The target is a bacterial protein of the YaeQ family. The site of interest is a patch made mostly of strands and their neighboring loops, and the binder is a 125-residue nanobody with three binding loops, CDR1, CDR2 and CDR3.

Target sequence: MALKPTIYKVELQLSDTDRHCYETCHMTLAQHPSETLQRMMVRLMVFGINYHQDLSFTRGLSSTDEPELWQVGPDGQIEHWIELGQASPDRLRKAVSRAPKISLYAYGREVDTWWEKQGQAISGLPKVTVWRFEDREVEPLEMFVSRSMQLSLTISDGELYLSDSNNHLSLKAVQLHFEK

Starting nanobody: EVQLVESGGGLVQPGGSLRLSCAASRFTINKANMYWVRQAPGKGLEWVSEIMKRANITKYPDSVKGRFTISRDNAKNTLYLQMNSLRPEDTAVYYCAAIPGAYFSYGNVEAIEYRGQGTLVTVSS

In silico complex, binder last:
């Protein structure tokens, strides 16, 4: 018997002043049984950063052949491939063959170790931009989690300001560059 | 209020074909991932097809792959399910469904946000 995901409903009021993008997004998030609440909320932040009408969550953790999110145009072509976590160079190399733009968002305690080991290889790939969140900034994201979330996300100068009726915090995706 | 209305069900012999329709109002089917799901007597909901928003990328579980085809007509705002080579095991109430913002990858029907009242398909000799 397959394990069932936990279902969350989200209303996200997005105010991205950097892109001049203002949307109210209604969505359903499916949390895979092996997915932490922190990871689910990072997925939501990445959705907001990269919002586009053609952006969708994918099968995520249940598929080896899909990213976490992708932007797929009306012709069925993948226009943006978005990975989450400390992806291997081999996984990103496959993504390079599938899409013209690849973004990777790393987070967690092991980012520095992973980047030290894999950063040279990843930096040699075309089309790939790598970002990180600080672990201390993403750990508290789960305080916003309820089965029905009403969230406000404001993006200004690359800083994300997330709030609901009771809580607020800020976080930032910082671009990684490999130093020789 | 979003409304999805299924039609085209009926009684058919094994090996026969049916085409189901789902008319949508106050909801643009091209802007959401759309699904057909079914419920056999005494069983839970089962995913049977998916079509990606804004694109003609389709997916099917192994139980119906090669026999069922999902499609949509954006001008009529209507979703279709062509069912060929029907079997008694395909007997079920069929629903069209939408899941905003989520991808329906595990056959997990708990993510359904909108669905119609369904149309009954009976496959029997």

All structures here are computed, as is every verdict on whether a substitution strengthens, weakens or preserves binding; nothing is measured. Each mutant is built on and compared with the template, the best design so far. Residues are numbered sequentially along each chain, not by an antibody scheme.

## Mutant 1: position 111

What does changing alanine 111 to isoleucine do in the nanobody's CDR3?

Result: The substitution is predicted to be tolerated, ranking about level with the start, which remains the template. Neither design can be placed reliably on the target, so no contacts can be assigned to the larger side chain.

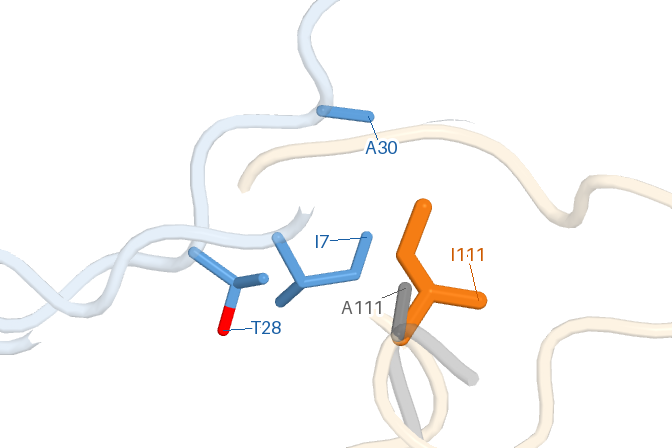
Alanine 111 to isoleucine, with the old side chain in gray, the new one in orange, and target residues Ile7, Thr28 and Ala30 in blue. Dashes in these pictures mark polar contacts in a single prediction; some don't hold up in repeat predictions, and the text doesn't count them.

## Mutant 2: position 54

In CDR2, how does arginine 54 to lysine fare?

Result: It ranks lower and is set aside. Lysine keeps the positive charge but lacks arginine's broad, hydrogen-bonding tip. With both binding modes uncertain, no particular contact explains the drop.

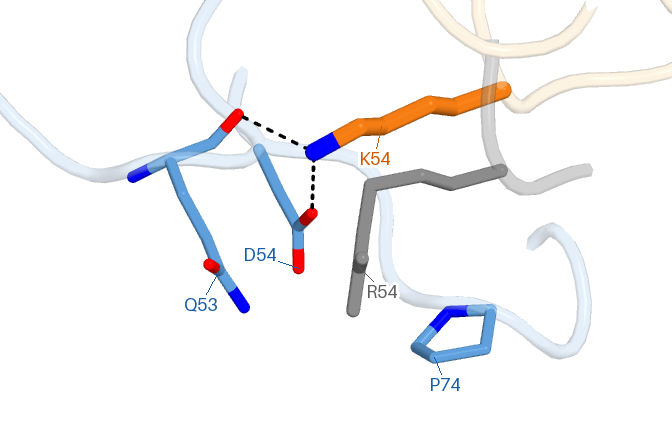
Arginine 54 to lysine, with target residues Gln53, Asp54 and Pro74.

## Mutant 3: position 100

Does proline 100 to arginine, in CDR3, make a difference?

Result: Predicted affinity hardly moves, and the template keeps proline. A rigid ring gives way to a long, charged side chain, yet the nanobody's placement remains unresolved.

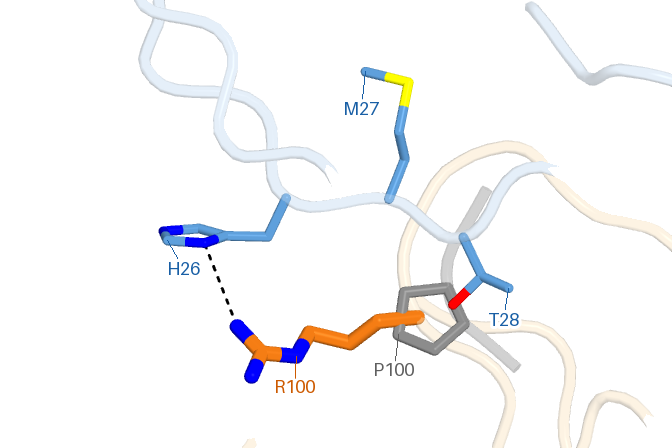
Proline 100 to arginine, with target residues His26, Met27 and Thr28.

## Mutant 4: positions 54 and 101

What happens when arginine 54 to glycine in CDR2 is paired with glycine 101 to isoleucine in CDR3?

Result: The pair is expected to hurt and is dropped. It should loosen one loop and restrict the other, but there is no dependable model of the complex to show what either does at the interface.

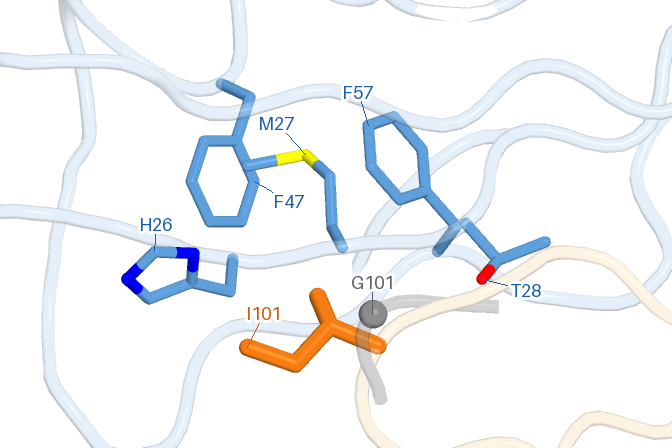
Glycine 101 to isoleucine, with target residues His26, Met27, Thr28, Phe47 and Phe57.

## Mutant 5: position 105

How does CDR3 take serine 105 to lysine?

Result: Predicted affinity falls, so serine stays. Lysine adds length and positive charge, but the docking is too uncertain to say which matters.

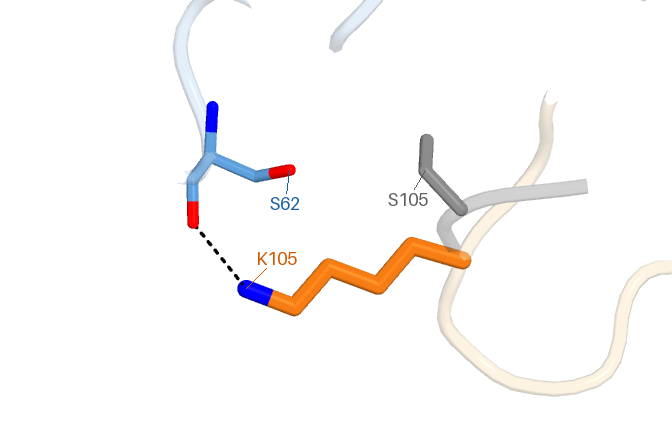
Serine 105 to lysine, with target Ser62 and the old binder overlaid on the new pose.

## Mutant 6: position 54

What about arginine 54 to alanine, which leaves only a methyl group at this CDR2 position?

Result: This is predicted to be damaging and is not kept. Charge and reach are both removed, again with no trustworthy contacts to compare.

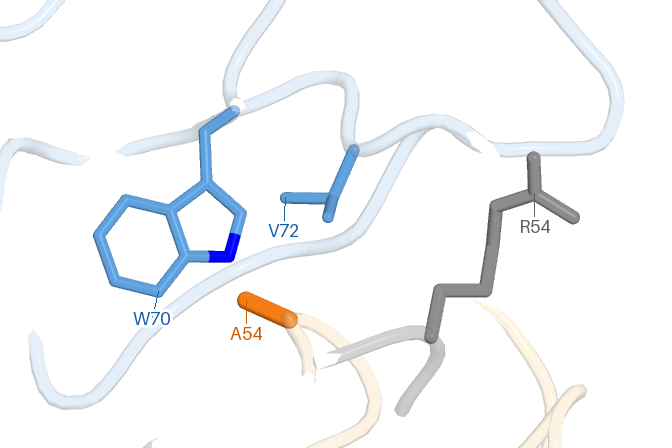
Arginine 54 to alanine, with target Trp70 and Val72 and the old binder overlaid on the new pose.

## Mutant 7: position 54

What does arginine 54 to glycine do by itself?

Result: It ranks lower, and the start remains the template. The binding mode is still unclear, but lysine, alanine and glycine all trail arginine, suggesting that it offers something beyond charge alone.

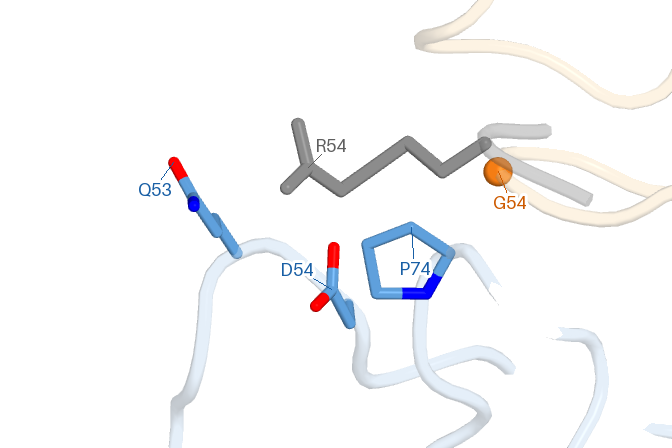
Arginine 54 to glycine, with target residues Gln53, Asp54 and Pro74.

## Mutant 8: position 108

In CDR3, what comes of asparagine 108 to tyrosine?

Result: Predicted affinity rises sharply, and this mutant becomes the template. Where the asparagine version has no reliable placement, Tyr108 rests against the target's Pro5 and Ala30. A broad aromatic ring suits such small nonpolar side chains and plausibly anchors the loop.

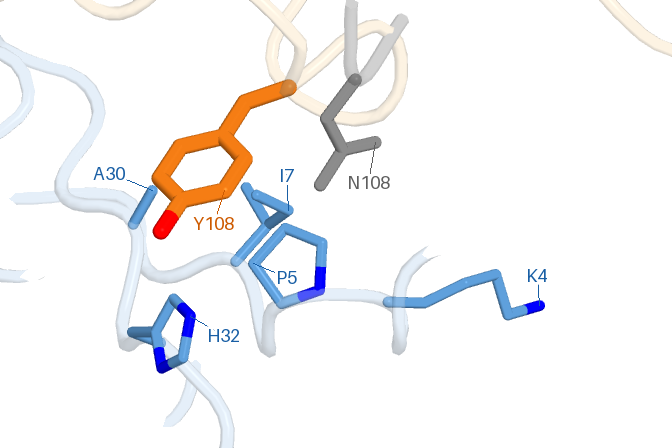
Asparagine 108 to tyrosine, with target residues Lys4, Pro5, Ile7, Ala30 and His32.

## Mutant 9: position 53

How does lysine 53 to leucine, in CDR2, affect the new template?

Result: It is predicted to destabilize the complex, so lysine stays. Lys53 hydrogen-bonds to the target backbone at Gln53 and Leu55, whereas leucine's side chain cannot donate such bonds and finds no lasting partner.

Nearby, the binder's Met52 and Arg54 lose their packing against target Val72 and Asp54, respectively. Binder Tyr103 trades contact with target Ala30 for Phe47.

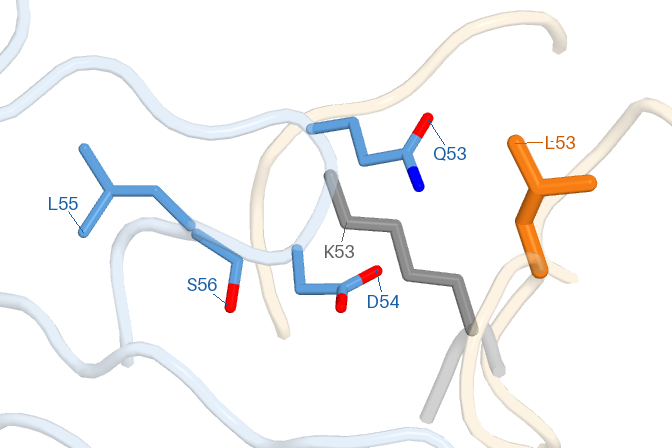
Lysine 53 to leucine, with target residues Gln53, Asp54, Leu55 and Ser56.

## Mutant 10: positions 55 and 99

What follows from combining alanine 55 to isoleucine in CDR2 with isoleucine 99 to threonine in CDR3?

Result: The mutant ranks far lower and is discarded. In the template, Ala55 grazes the target's Val72, Gly73, Pro74 and Gly76, while Ile99 just reaches target Thr28. The mutant no longer docks convincingly. Crowding at 55 or lost nonpolar surface at 99 could be responsible, and this pair cannot separate them.

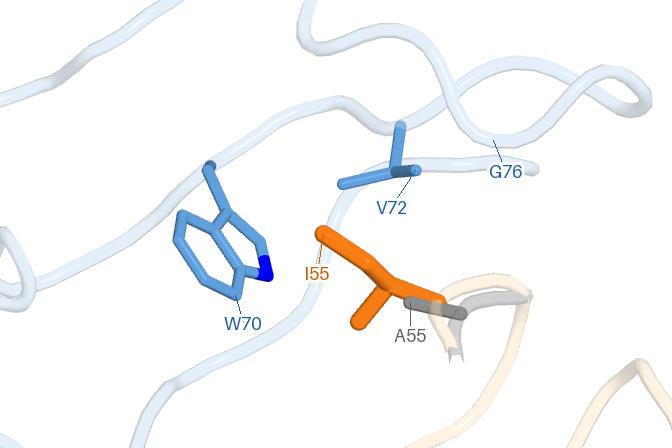
Alanine 55 to isoleucine, with target Trp70, Val72 and Gly76 and the old binder overlaid on the new pose.

## Mutant 11: positions 33 and 104

How do asparagine 33 to phenylalanine in CDR1 and phenylalanine 104 to serine in CDR3 fare together?

Result: They are predicted to be advantageous, and both enter the template. Phe33 packs against target Ser56, which asparagine only brushes. Ser104 keeps a backbone-to-backbone hydrogen bond with target Phe57, but gives up the one with Arg59 and the packing against Trp70. Meanwhile, the binder's Tyr106 gains a backbone hydrogen bond to target Arg59.

Fuller packing at 33 or a resettled CDR3 may explain the gain, but neither substitution can be credited alone.

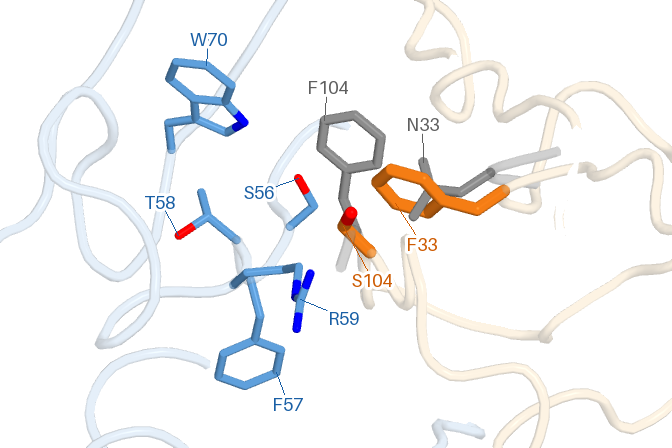
Phenylalanine 104 to serine and asparagine 33 to phenylalanine, with target residues Ser56, Phe57, Thr58, Arg59 and Trp70.

## Mutant 12: position 99

Does isoleucine 99 to leucine, a change of shape at equal size, matter in CDR3?

Result: It is predicted to stabilize the complex and is carried forward. Isoleucine's glancing touch on target Thr28 becomes proper packing, and the binder's Ala102 now also packs against target Phe57. Leucine branches farther from the backbone, which probably puts its bulk within better reach of the threonine.

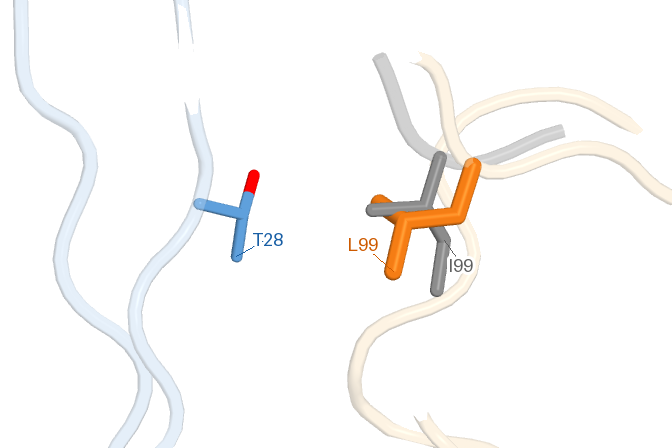
Isoleucine 99 to leucine, with target Thr28.

## Mutant 13: positions 33 and 102

What is the effect of phenylalanine 33 to histidine in CDR1 alongside alanine 102 to phenylalanine in CDR3?

Result: The combination is expected to hurt, and the template stands. His33 replaces packing against target Ser56 with a hydrogen bond. Ala102 nestles against target Phe47 and Phe57, whereas Phe102 spreads over target Cys25, Met27, Phe47, Tyr51 and Gln53, keeping the backbone bond to Phe57. Binder Lys53 also gains packing against target Asp54.

The added contacts do not explain the lower rank. Burying a polar histidine or accommodating the new ring may carry a cost, but the two are not isolated.

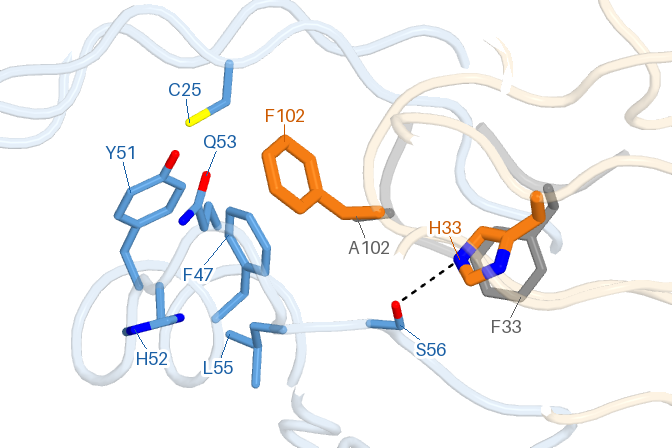
Alanine 102 to phenylalanine and phenylalanine 33 to histidine, with target residues including Cys25, Phe47, Tyr51, Gln53 and Ser56.

## Mutant 14: position 53

Back in CDR2, how does lysine 53 to valine compare?

Result: Predicted affinity falls steeply, and lysine is retained. Valine makes no persistent contact, forfeiting the hydrogen bonds to the target backbone at Gln53 and Leu55. Binder Arg54 picks up a bond to that Gln53 backbone, but target Phe57 loses its backbone bond with binder Ala102 and its packing with Tyr103. Together with the leucine mutant, this suggests that position 53 needs a long hydrogen-bond donor.

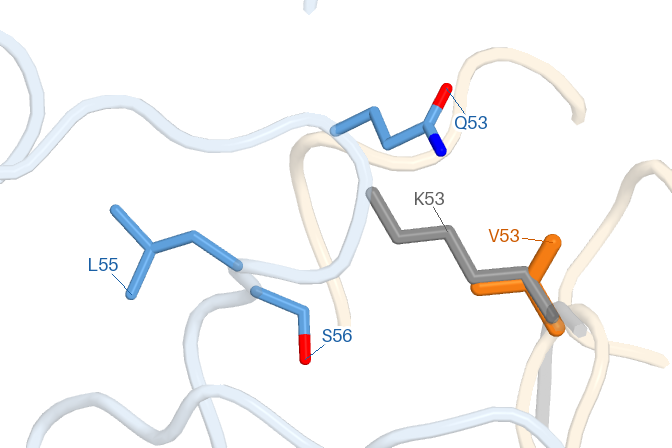
Lysine 53 to valine, with target residues Gln53, Leu55 and Ser56.

## Mutant 15: position 33

What does phenylalanine 33 to leucine do in CDR1?

Result: It is predicted to be highly damaging, so phenylalanine stays. Leucine fails to hold the contact with target Ser56. In CDR3, Ala102 loses its packing against target Phe47 and Phe57 and its backbone bond to Phe57. Binder Tyr103 instead gains packing against target Met27 and Phe47 and a hydrogen bond to Tyr51. Hydrophobicity alone seems insufficient at 33, where the flat ring may also help keep CDR3 seated.

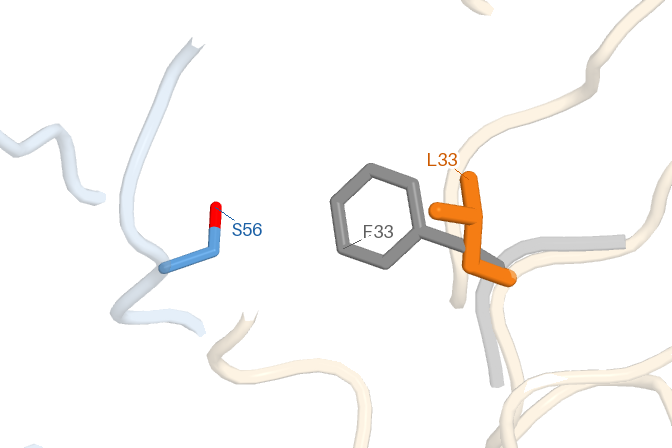
Phenylalanine 33 to leucine, with target Ser56.

## Mutant 16: position 55

How does alanine 55 to isoleucine fare on its own in CDR2?

Result: It ranks far lower and is rejected. Alanine lightly touches target Val72 and the loop that follows, while the isoleucine version has no credible docked position. A branched side chain probably cannot fit there. This substitution could therefore account for the drop in mutant 10, though the effect of threonine at 99 remains unknown.

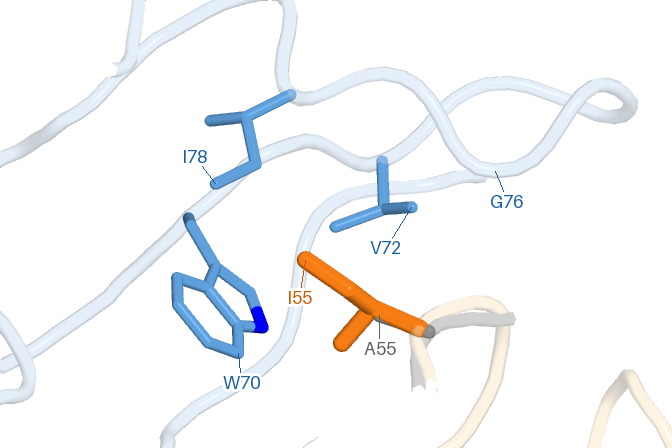
Alanine 55 to isoleucine, with target Trp70, Val72, Gly76 and Ile78 and the old binder overlaid on the new pose.

## Mutant 17: positions 108 and 112

Within CDR3, what happens with tyrosine 108 to aspartate plus isoleucine 112 to leucine?

Result: The pair is predicted to destabilize the complex severely, and neither is kept. Tyrosine's packing against target Pro5 and Ala30 gives way to aspartate's faint contact with Pro5 and Ile7. The binder's Tyr103 and Glu110 also lose their packing against target Phe57 and Lys4, respectively. Residue 112 has no stable target contact in either form, so losing the ring is the likelier cause, although it is not tested separately here.

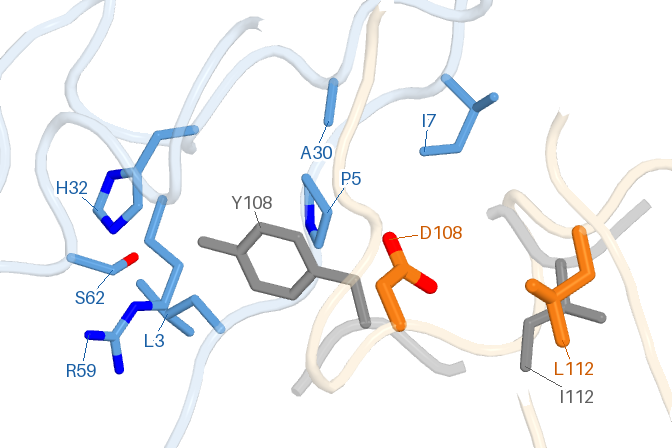
Tyrosine 108 to aspartate and isoleucine 112 to leucine, with target residues including Pro5, Ile7, Ala30, His32 and Arg59.

## What this target wants from a binder

The best design overall is mutant 12, which carries asparagine 33 to phenylalanine, isoleucine 99 to leucine, phenylalanine 104 to serine and asparagine 108 to tyrosine. It ranks far higher than the start, and its interface is predicted with moderate confidence.

Final nanobody: EVQLVESGGGLVQPGGSLRLSCAASRFTINKAFMYWVRQAPGKGLEWVSEIMKRANITKYPDSVKGRFTISRDNAKNTLYLQMNSLRPEDTAVYYCAALPGAYSSYGYVEAIEYRGQGTLVTVSS

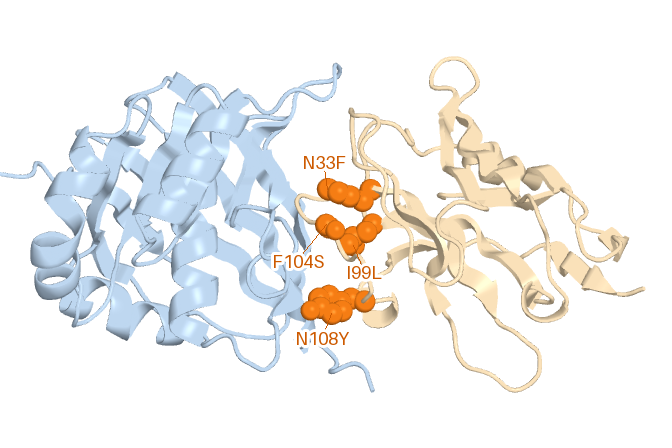
The whole final complex, with the target in pale blue, the binder in pale orange and the side chains that differ from the start as orange spheres.

The predictions favor a CDR3 that combines fitted packing with backbone pairing. That means an aromatic ring at 108 against target Pro5 and Ala30, and leucine at 99 against target Thr28. Between them, the small Ala102 and Ser104 bond to the backbone of target Phe57, Tyr103 lies against target Ala30 and Phe57, and Tyr106 engages target Arg59.

In the other loops, the models prefer phenylalanine at 33 over target Ser56, lysine at 53 to reach the target backbone, and a small alanine at 55. Arginine is favored at 54, where it forms a salt bridge with target Asp54 in the final model. Several untested binder positions complete the interface: Met52 meets target Trp70 and Val72, Glu110 meets target Lys4 and Ile7, and Lys59 and Glu113 form salt bridges with target Glu66 and Lys9, respectively.

The predictions argue against branched bulk at 55, aliphatic side chains at 53, leucine at 33, lysine at 105, and replacing Arg54 or, probably, Tyr108. Extra contacts are no guarantee of higher predicted affinity, particularly when they come at the expense of the backbone hydrogen bonds to the target.